The target is a SiaC family regulatory phosphoprotein domain-containing protein from Bacteroidota, possibly just one domain of it. The binder, a nanobody, is modelled against a site formed by helices.

Target sequence: MSKFLLLESKNSPRICFDPNNNDFEISGRSFPENAERFYEGALDWINNYTAESDSKIEVNFMLQYVSSSSVICVLQILKAFEDLKGRGGDVSIHWKHQSDDEDILATGEDLASLTNLDFEYSTF

Starting nanobody: QVQLVETGGGLVQPGGSLRLSCTASGFIDDDDIMTWYRQAPGKQRELVAVISVEFDFINYTDSVRGRFTISRDNTKNMVYLQMNSLKPEDTAVYYCNVFGRSSWGQGTQVTVSS

Predicted structure:
Amino acid sequence: MSKFLLLESKNSPRICFDPNNNDFEISGRSFPENAERFYEGALDWINNYTAESDSKIEVNFMLQYVSSSSVICVLQILKAFEDLKGRGGDVSIHWKHQSDDEDILATGEDLASLTNLDFEYSTF
Amino acid sequence: QVQLVETGGGLVQPGGSLRLSCTASGFIDDDDIMTWYRQAPGKQRELVAVISVEFDFINYTDSVRGRFTISRDNTKNMVYLQMNSLKPEDTAVYYCNVFGRSSWGQGTQVTVSS
């Protein structure tokens, strides 16, 4: 399956889903005017992706800011990866936050509590 | 900086009901995700319920689903948690917050005891 790539912009994060290089990352600042439209392609990609039975996917979130509308979409992204895990994928989440940003950490912890995905936390 | 104040806690028998209120002292965006949490003695704080009216989104943890109802009145800048069929396991300090905010108010104590 071909990779999914959106380049970062002032108000939208970079999104890369590249199974051939095992590179799954959402990074930057997320406050697009229409979060549902922005994240739609990423959601469609995950929903159509079929993981190999032995593959391990670590999805890296490296966000410096996330708006409330983006959080809802990120939860949908996480739910789509949870569904992928239920279809036989081995999926985990690596939630990164700047060392002085307790709110991004708290956001990751709150999102984790709404899913059955395994979260690992670190700083950047 | 928005301050959130929780009220409505108290002592209640198992099977009883309480309604918690959360009052904001500043601006809360209509699309903010408001959340109730609880922390029992010796346990980690846990998310209980979330609401965003703008995104038509409500969710609960499994342990309270069907018994608790979160609601929001944006005209009064209020968030509520209606708690029915209370169990001793629901005993905790309850906190209201914005989803993902790391600073906390005092909370309100709920004690369910026979």

The site includes the target's nonpolar Val71, Ile72, Leu75, Leu111 and Leu114, several serines, and the acidic Glu102, Asp103 and Asp110. Numbering runs sequentially along each chain, not by an antibody scheme. All structures and outcomes here are computed, and none was measured. Each candidate is compared with the current lead, initially the starting nanobody.

## Candidate 1

The binder's Asp32, in CDR1, only grazes target Ser68. What comes of changing aspartate 32 to isoleucine?

The edit is predicted to improve binding and is carried forward. Ile32 has no lasting contact with the target, so its contacts do not explain the gain. Removing a negative charge near a partly acidic site may help.

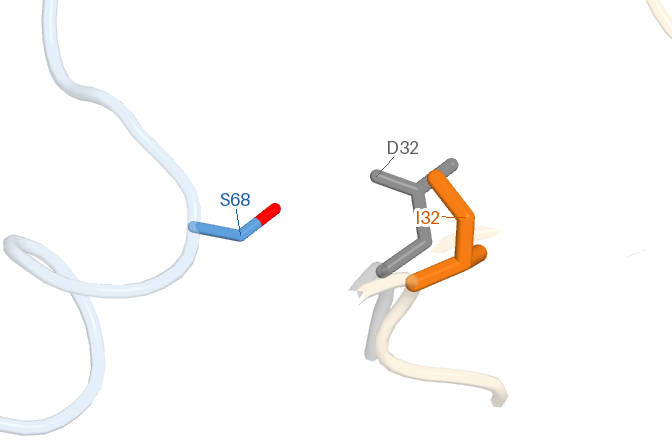
Aspartate 32 to isoleucine near Ser68, with the old side chain in gray, the new one in orange and the target in blue. Each close-up shows one of several predicted models, with close polar atoms joined by dashes; a bond that most other predictions lack is treated as absent in the text.

## Candidate 2

In CDR2, Asn59 rests against target Leu114. How does asparagine 59 to tryptophan fare?

It is expected to enhance affinity, and this candidate becomes the current lead. Trp59 still meets Leu114, and its broad ring probably covers the leucine better than a small polar amide does. The binder's Leu47 trades target Asp110 for Ser113, while its Ile33 leaves target Val71.

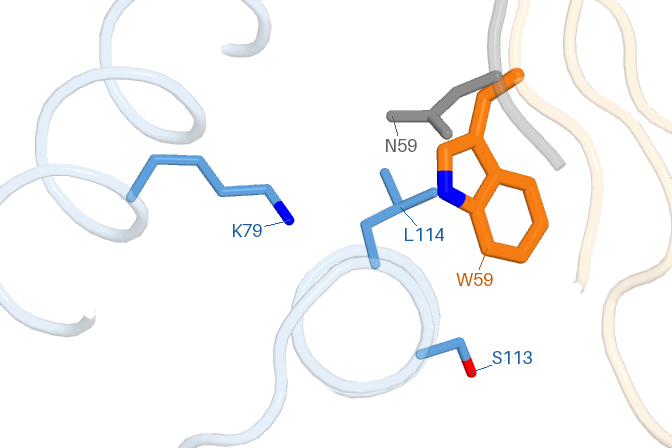
Asparagine 59 to tryptophan, with target Lys79, Ser113 and Leu114.

## Candidate 3

Ser102 in CDR3 lies against target Glu102 and hydrogen-bonds to target Asp103 through both backbone and side chain. What does serine 102 to threonine do?

The calculation strongly disfavors it. Thr102 keeps those interactions, although the binder's Tyr37 stops packing against target Asp110. So small a change hardly explains the result, but the extra methyl group may crowd a tight spot.

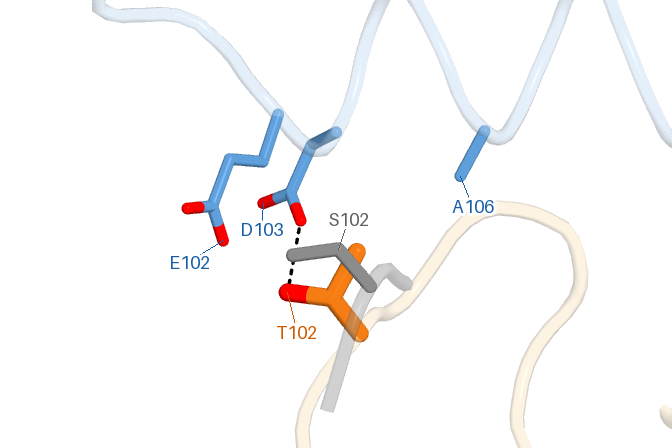
Serine 102 to threonine, with target Glu102, Asp103 and Ala106.

## Candidate 4

Phe99 in CDR3 nestles among target Val71, Asp110, Leu111 and Leu114. What follows from phenylalanine 99 to tyrosine?

This edit is predicted to impair binding severely. The complex can no longer be modelled with confidence. A likely reason is that the added hydroxyl lacks room or a partner in these mostly nonpolar surroundings.

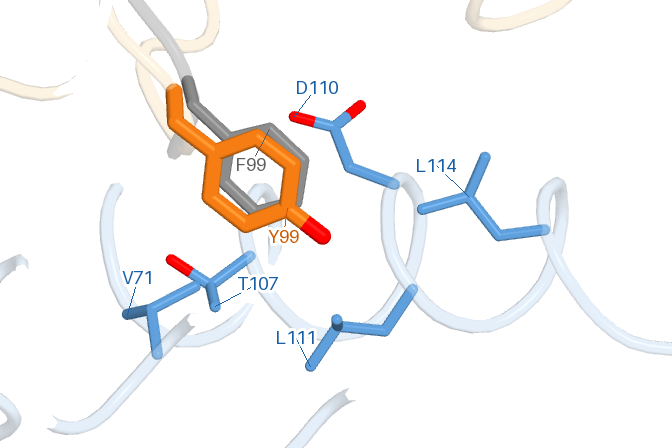
Phenylalanine 99 to tyrosine, with target Val71, Thr107, Asp110, Leu111 and Leu114.

## Candidate 5

The current lead's Trp59 leans on target Leu114. What is the effect of tryptophan 59 to valine?

Affinity is expected to fall. Val59 scarcely reaches Leu114, and the binder's Leu47 loses target Ser113. Valine is nonpolar but apparently too short to cover the leucine.

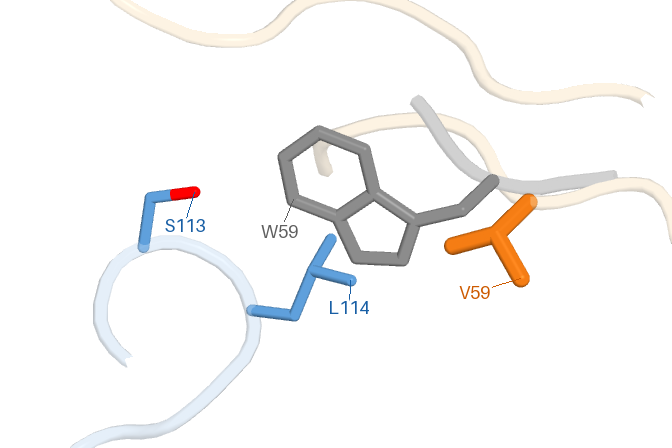
Tryptophan 59 to valine, with target Ser113 and Leu114.

## Candidate 6

The binder's Phe99 touches target Asp110 as well as Val71, Leu111 and Leu114. How does phenylalanine 99 to lysine turn out?

It is predicted to be very damaging, and no reliable binding arrangement emerges. Lysine could in principle pair with the aspartate, but burying its charge among nonpolar residues and losing the ring probably costs much more.

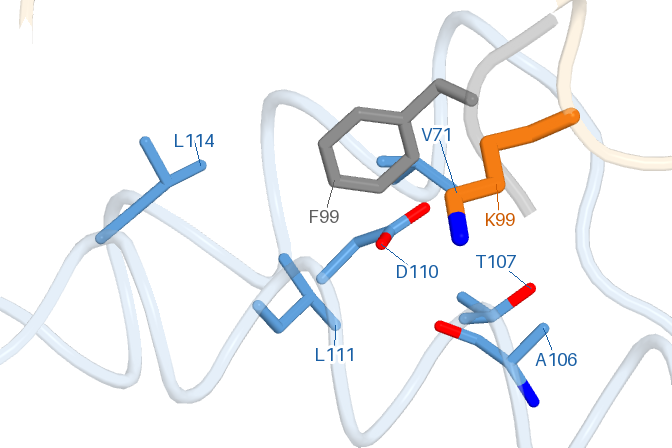
Phenylalanine 99 to lysine, with the variant laid onto the earlier pose beside target Val71, Asp110, Leu111 and Leu114.

## Candidate 7

Phe57 in CDR2 covers target Ile72 and Leu75. What happens with phenylalanine 57 to valine?

A large loss of affinity is expected. Val57 makes no consistent contact with the target, and the binder's Phe55 comes away from target Ser68. The shorter side chain presumably cannot reach the nonpolar patch.

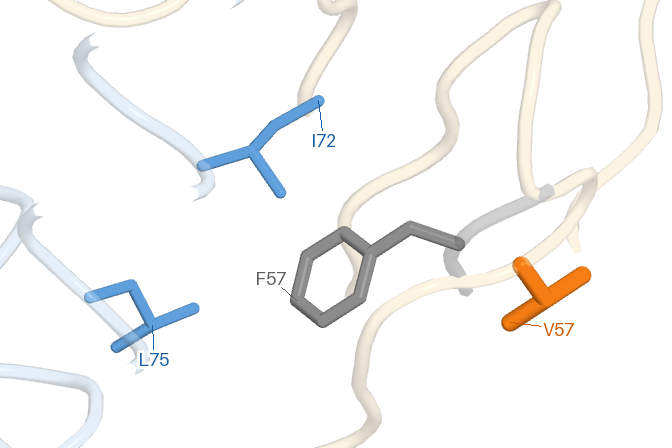
Phenylalanine 57 to valine, with target Ile72 and Leu75.

## Candidate 8

Also in CDR2, Phe55 lies across target Ser68, Ser69 and Ile72. Where does phenylalanine 55 to isoleucine lead?

The edit is predicted to be very harmful. Ile55 retains only Ile72, and the backbone hydrogen bond from the binder's Asp31 to target Ser68 disappears. A flat ring seems to span this stretch of helix in a way that a branched chain cannot.

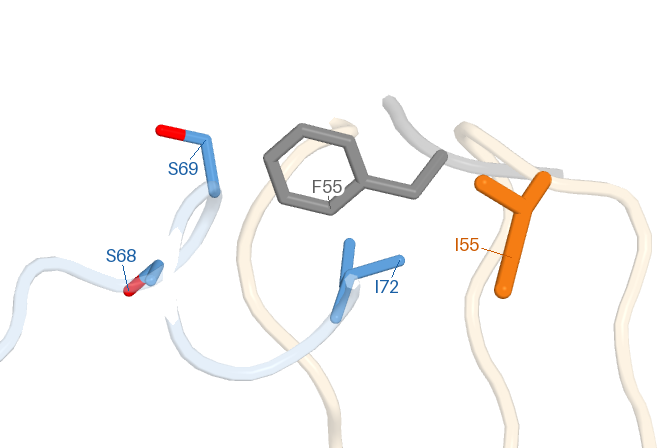
Phenylalanine 55 to isoleucine, with target Ser68, Ser69 and Ile72.

## Candidate 9

The binder's Trp59 sits against target Leu114. What about tryptophan 59 to phenylalanine?

This is predicted to be harmless, with no clear gain, so the current lead keeps tryptophan. Phe59 also packs against Leu114. Taken with asparagine and valine, the result suggests that an aromatic face matters here and that one ring is enough.

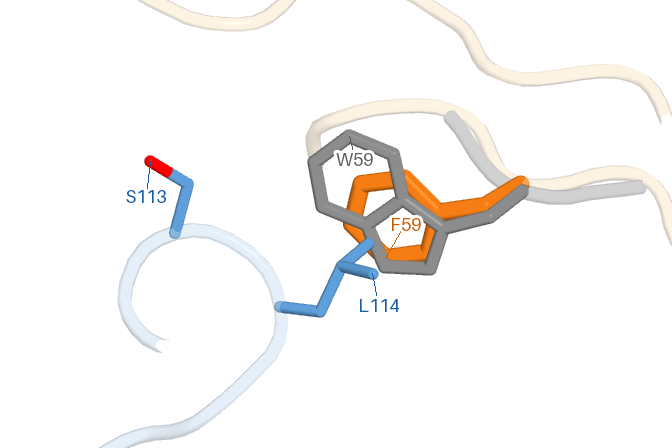
Tryptophan 59 to phenylalanine, with target Ser113 and Leu114.

## Candidate 10

The binder's Ser102 touches target Glu102 and hydrogen-bonds to target Asp103. How does serine 102 to leucine compare?

Binding is predicted to be greatly impaired, and the nanobody's placement becomes uncertain. Leucine removes the hydroxyl and puts nonpolar bulk beside acidic residues. Since threonine keeps a hydroxyl and also fares poorly, size may be the shared problem.

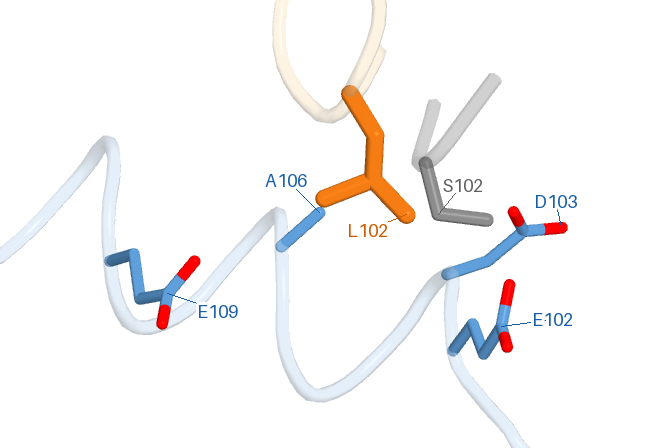
Serine 102 to leucine, with target Glu102, Asp103, Ala106 and Glu109.

## Candidate 11

The ring of the binder's Phe55 meets target Ser68, Ser69 and Ile72. What results from phenylalanine 55 to tyrosine?

The edit is predicted to be tolerated, leaving binding about level, and is not carried forward. Tyr55 preserves the packing and adds a hydrogen bond to the backbone of target Ser69. That bond may only repay the cost of taking the hydroxyl away from water.

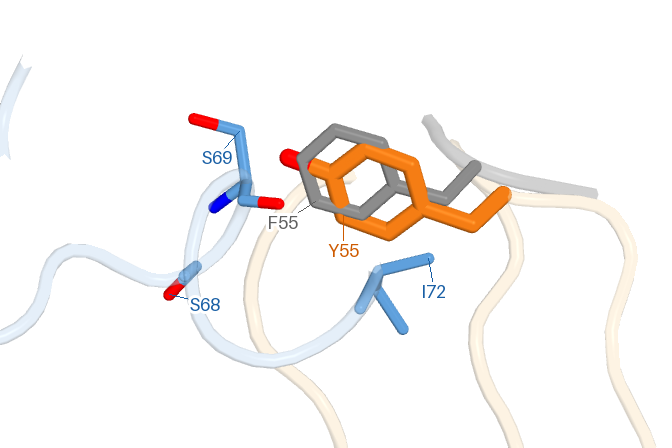
Phenylalanine 55 to tyrosine, with target Ser68, Ser69 and Ile72.

## Candidate 12

The binder's Phe57 rests on target Ile72 and Leu75. What does phenylalanine 57 to arginine bring?

It is heavily disfavored by the calculation, which finds no dependable way to dock the nanobody. Arginine has ample length, but its flexible chain and charged tip are probably a poor substitute for a ring on this nonpolar surface.

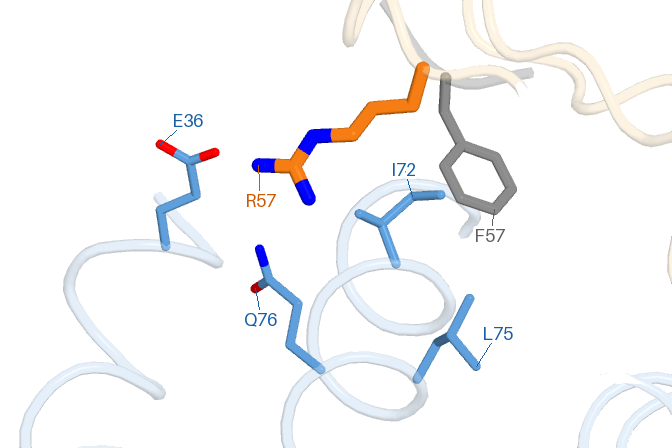
Phenylalanine 57 to arginine, with target Glu36, Ile72, Leu75 and Gln76.

## Candidate 13

Target Val71, Asp110, Leu111 and Leu114 surround the binder's Phe99. How does the design respond to phenylalanine 99 to glutamate?

The edit is expected to reduce affinity sharply, and the modelled complex is too uncertain to interpret. Glutamate would bury a charge and could repel Asp110. Together with tyrosine and lysine, it suggests that this spot accommodates polar groups poorly.

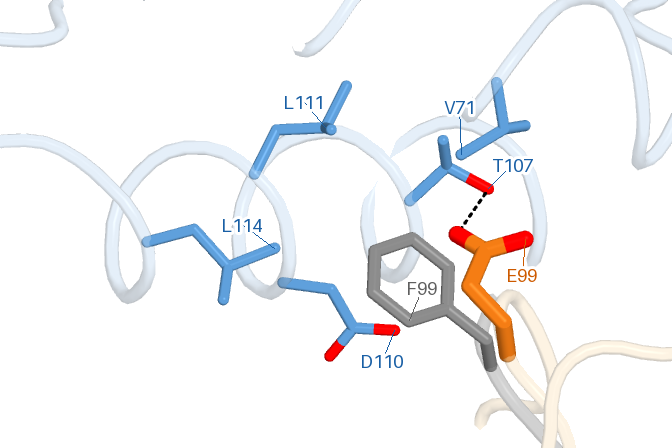
Phenylalanine 99 to glutamate, with target Val71, Thr107, Asp110, Leu111 and Leu114.

## Candidate 14

Val50 in CDR2 just brushes target Leu114. What is the outcome of valine 50 to threonine?

Predicted binding is about the same, and the current lead stands. Thr50 has no regular target contact, while the binder's Ile33 regains target Val71 and its Leu47 regains target Asp110. A similarly shaped side chain at such a marginal position probably disturbs little.

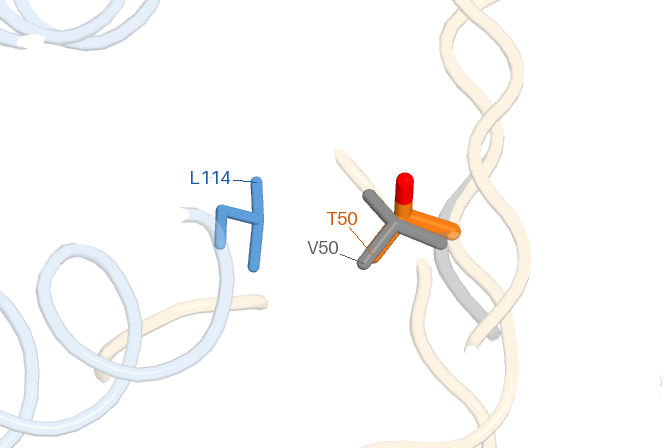
Valine 50 to threonine, with target Leu114.

## Candidate 15

In CDR1, Asp31 hydrogen-bonds through its backbone to target Ser68. What does aspartate 31 to glutamate change?

The calculation neither favors nor disfavors it, so aspartate stays. Glu31 forms the same bond. The edit preserves the charge, and a backbone interaction presumably depends little on side-chain length.

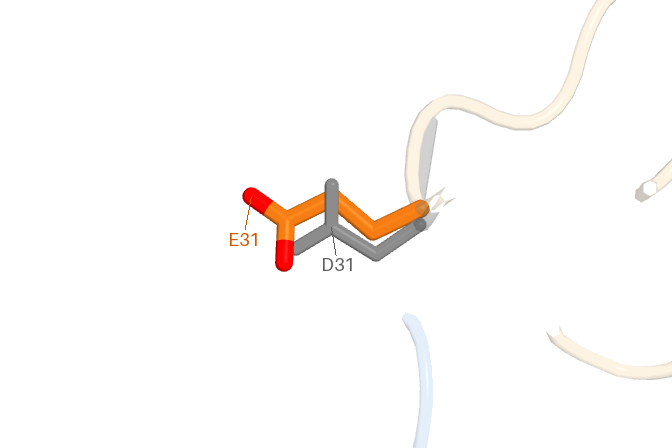
Aspartate 31 to glutamate, with no target residue close enough to be drawn.

## Candidate 16

The binder's Phe57 spans target Ile72 and Leu75. How does phenylalanine 57 to leucine play out?

It is predicted to be highly damaging. Leu57 keeps Ile72 but exchanges Leu75 for target Glu36 and Ser69. The binder's Tyr37 no longer packs against target Asp110, and its Leu47 loses target Ser113. Nonpolar character alone seems insufficient without the ring's reach and shape.

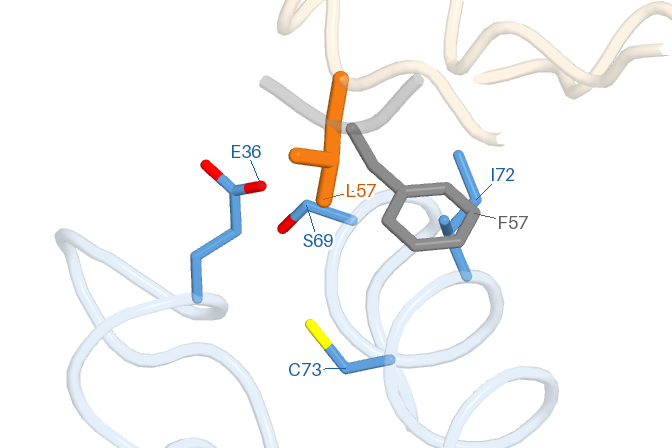
Phenylalanine 57 to leucine, with the old binder laid onto the new pose beside target Glu36, Ser69, Ile72 and Cys73.

## Candidate 17

The backbone of Gly100, in CDR3, hydrogen-bonds to target Asp110. What comes of glycine 100 to histidine?

A steep drop in affinity is expected. His100 touches target Ala106 and hydrogen-bonds to Asp110, but the nanobody shifts. Its Asp31 loses the bond to target Ser68, and its Leu47 leaves target Ser113 and Leu114. Glycine probably allows a close approach that a bulky side chain blocks.

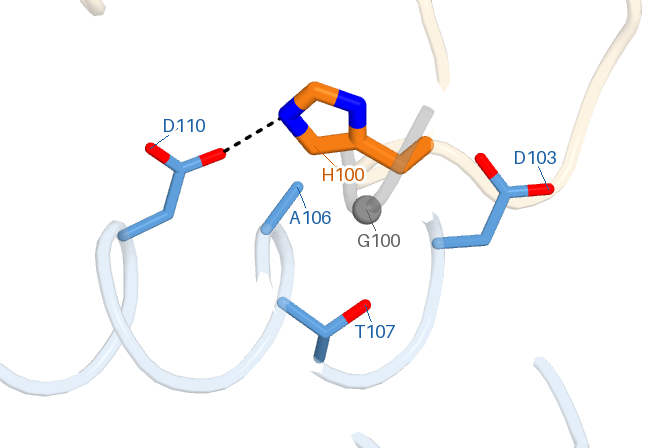
Glycine 100 to histidine, with target Asp103, Ala106, Thr107 and Asp110.

## The final design

The best design overall is candidate 2, carrying aspartate 32 to isoleucine and asparagine 59 to tryptophan. It is predicted to bind far better than the starting nanobody, and its interface is modelled with confidence.

Final sequence: QVQLVETGGGLVQPGGSLRLSCTASGFIDDDIIMTWYRQAPGKQRELVAVISVEFDFIWYTDSVRGRFTISRDNTKNMVYLQMNSLKPEDTAVYYCNVFGRSSWGQGTQVTVSS

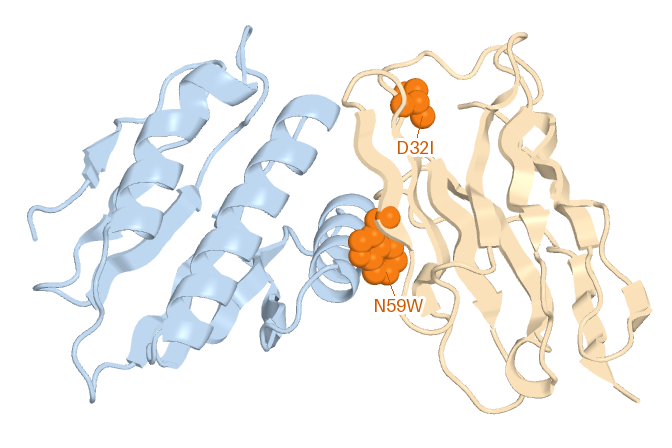
The final complex, with the target in pale blue, the binder in pale orange and the side chains that differ from the start as orange spheres.

## What this target wants

The predictions favor aromatic rings on the nonpolar faces of the target's helices. The binder's Phe99, against target Val71, Leu111 and Leu114, and its Phe57, against target Ile72 and Leu75, outperform every replacement tried. Binder position 55 takes phenylalanine or tyrosine over target Ser68, Ser69 and Ile72, and position 59 takes tryptophan or phenylalanine over target Leu114.

At the acidic part of the site, they favor small residues that hydrogen-bond: the binder's Gly100 to target Asp110, and its Ser102 to target Asp103. Framework Tyr37 also bonds to Asp110, and the binder's Ile33 and Leu47 add packing, though none of these was edited. At the margins, isoleucine is preferred to aspartate at binder position 32, while the conservative edits at 31 and 50 make little difference.

The calculations argue against polar or charged groups at binder position 99, arginine at 57, smaller aliphatic chains in place of the rings at 55, 57 and 59, and added bulk at 100 or 102.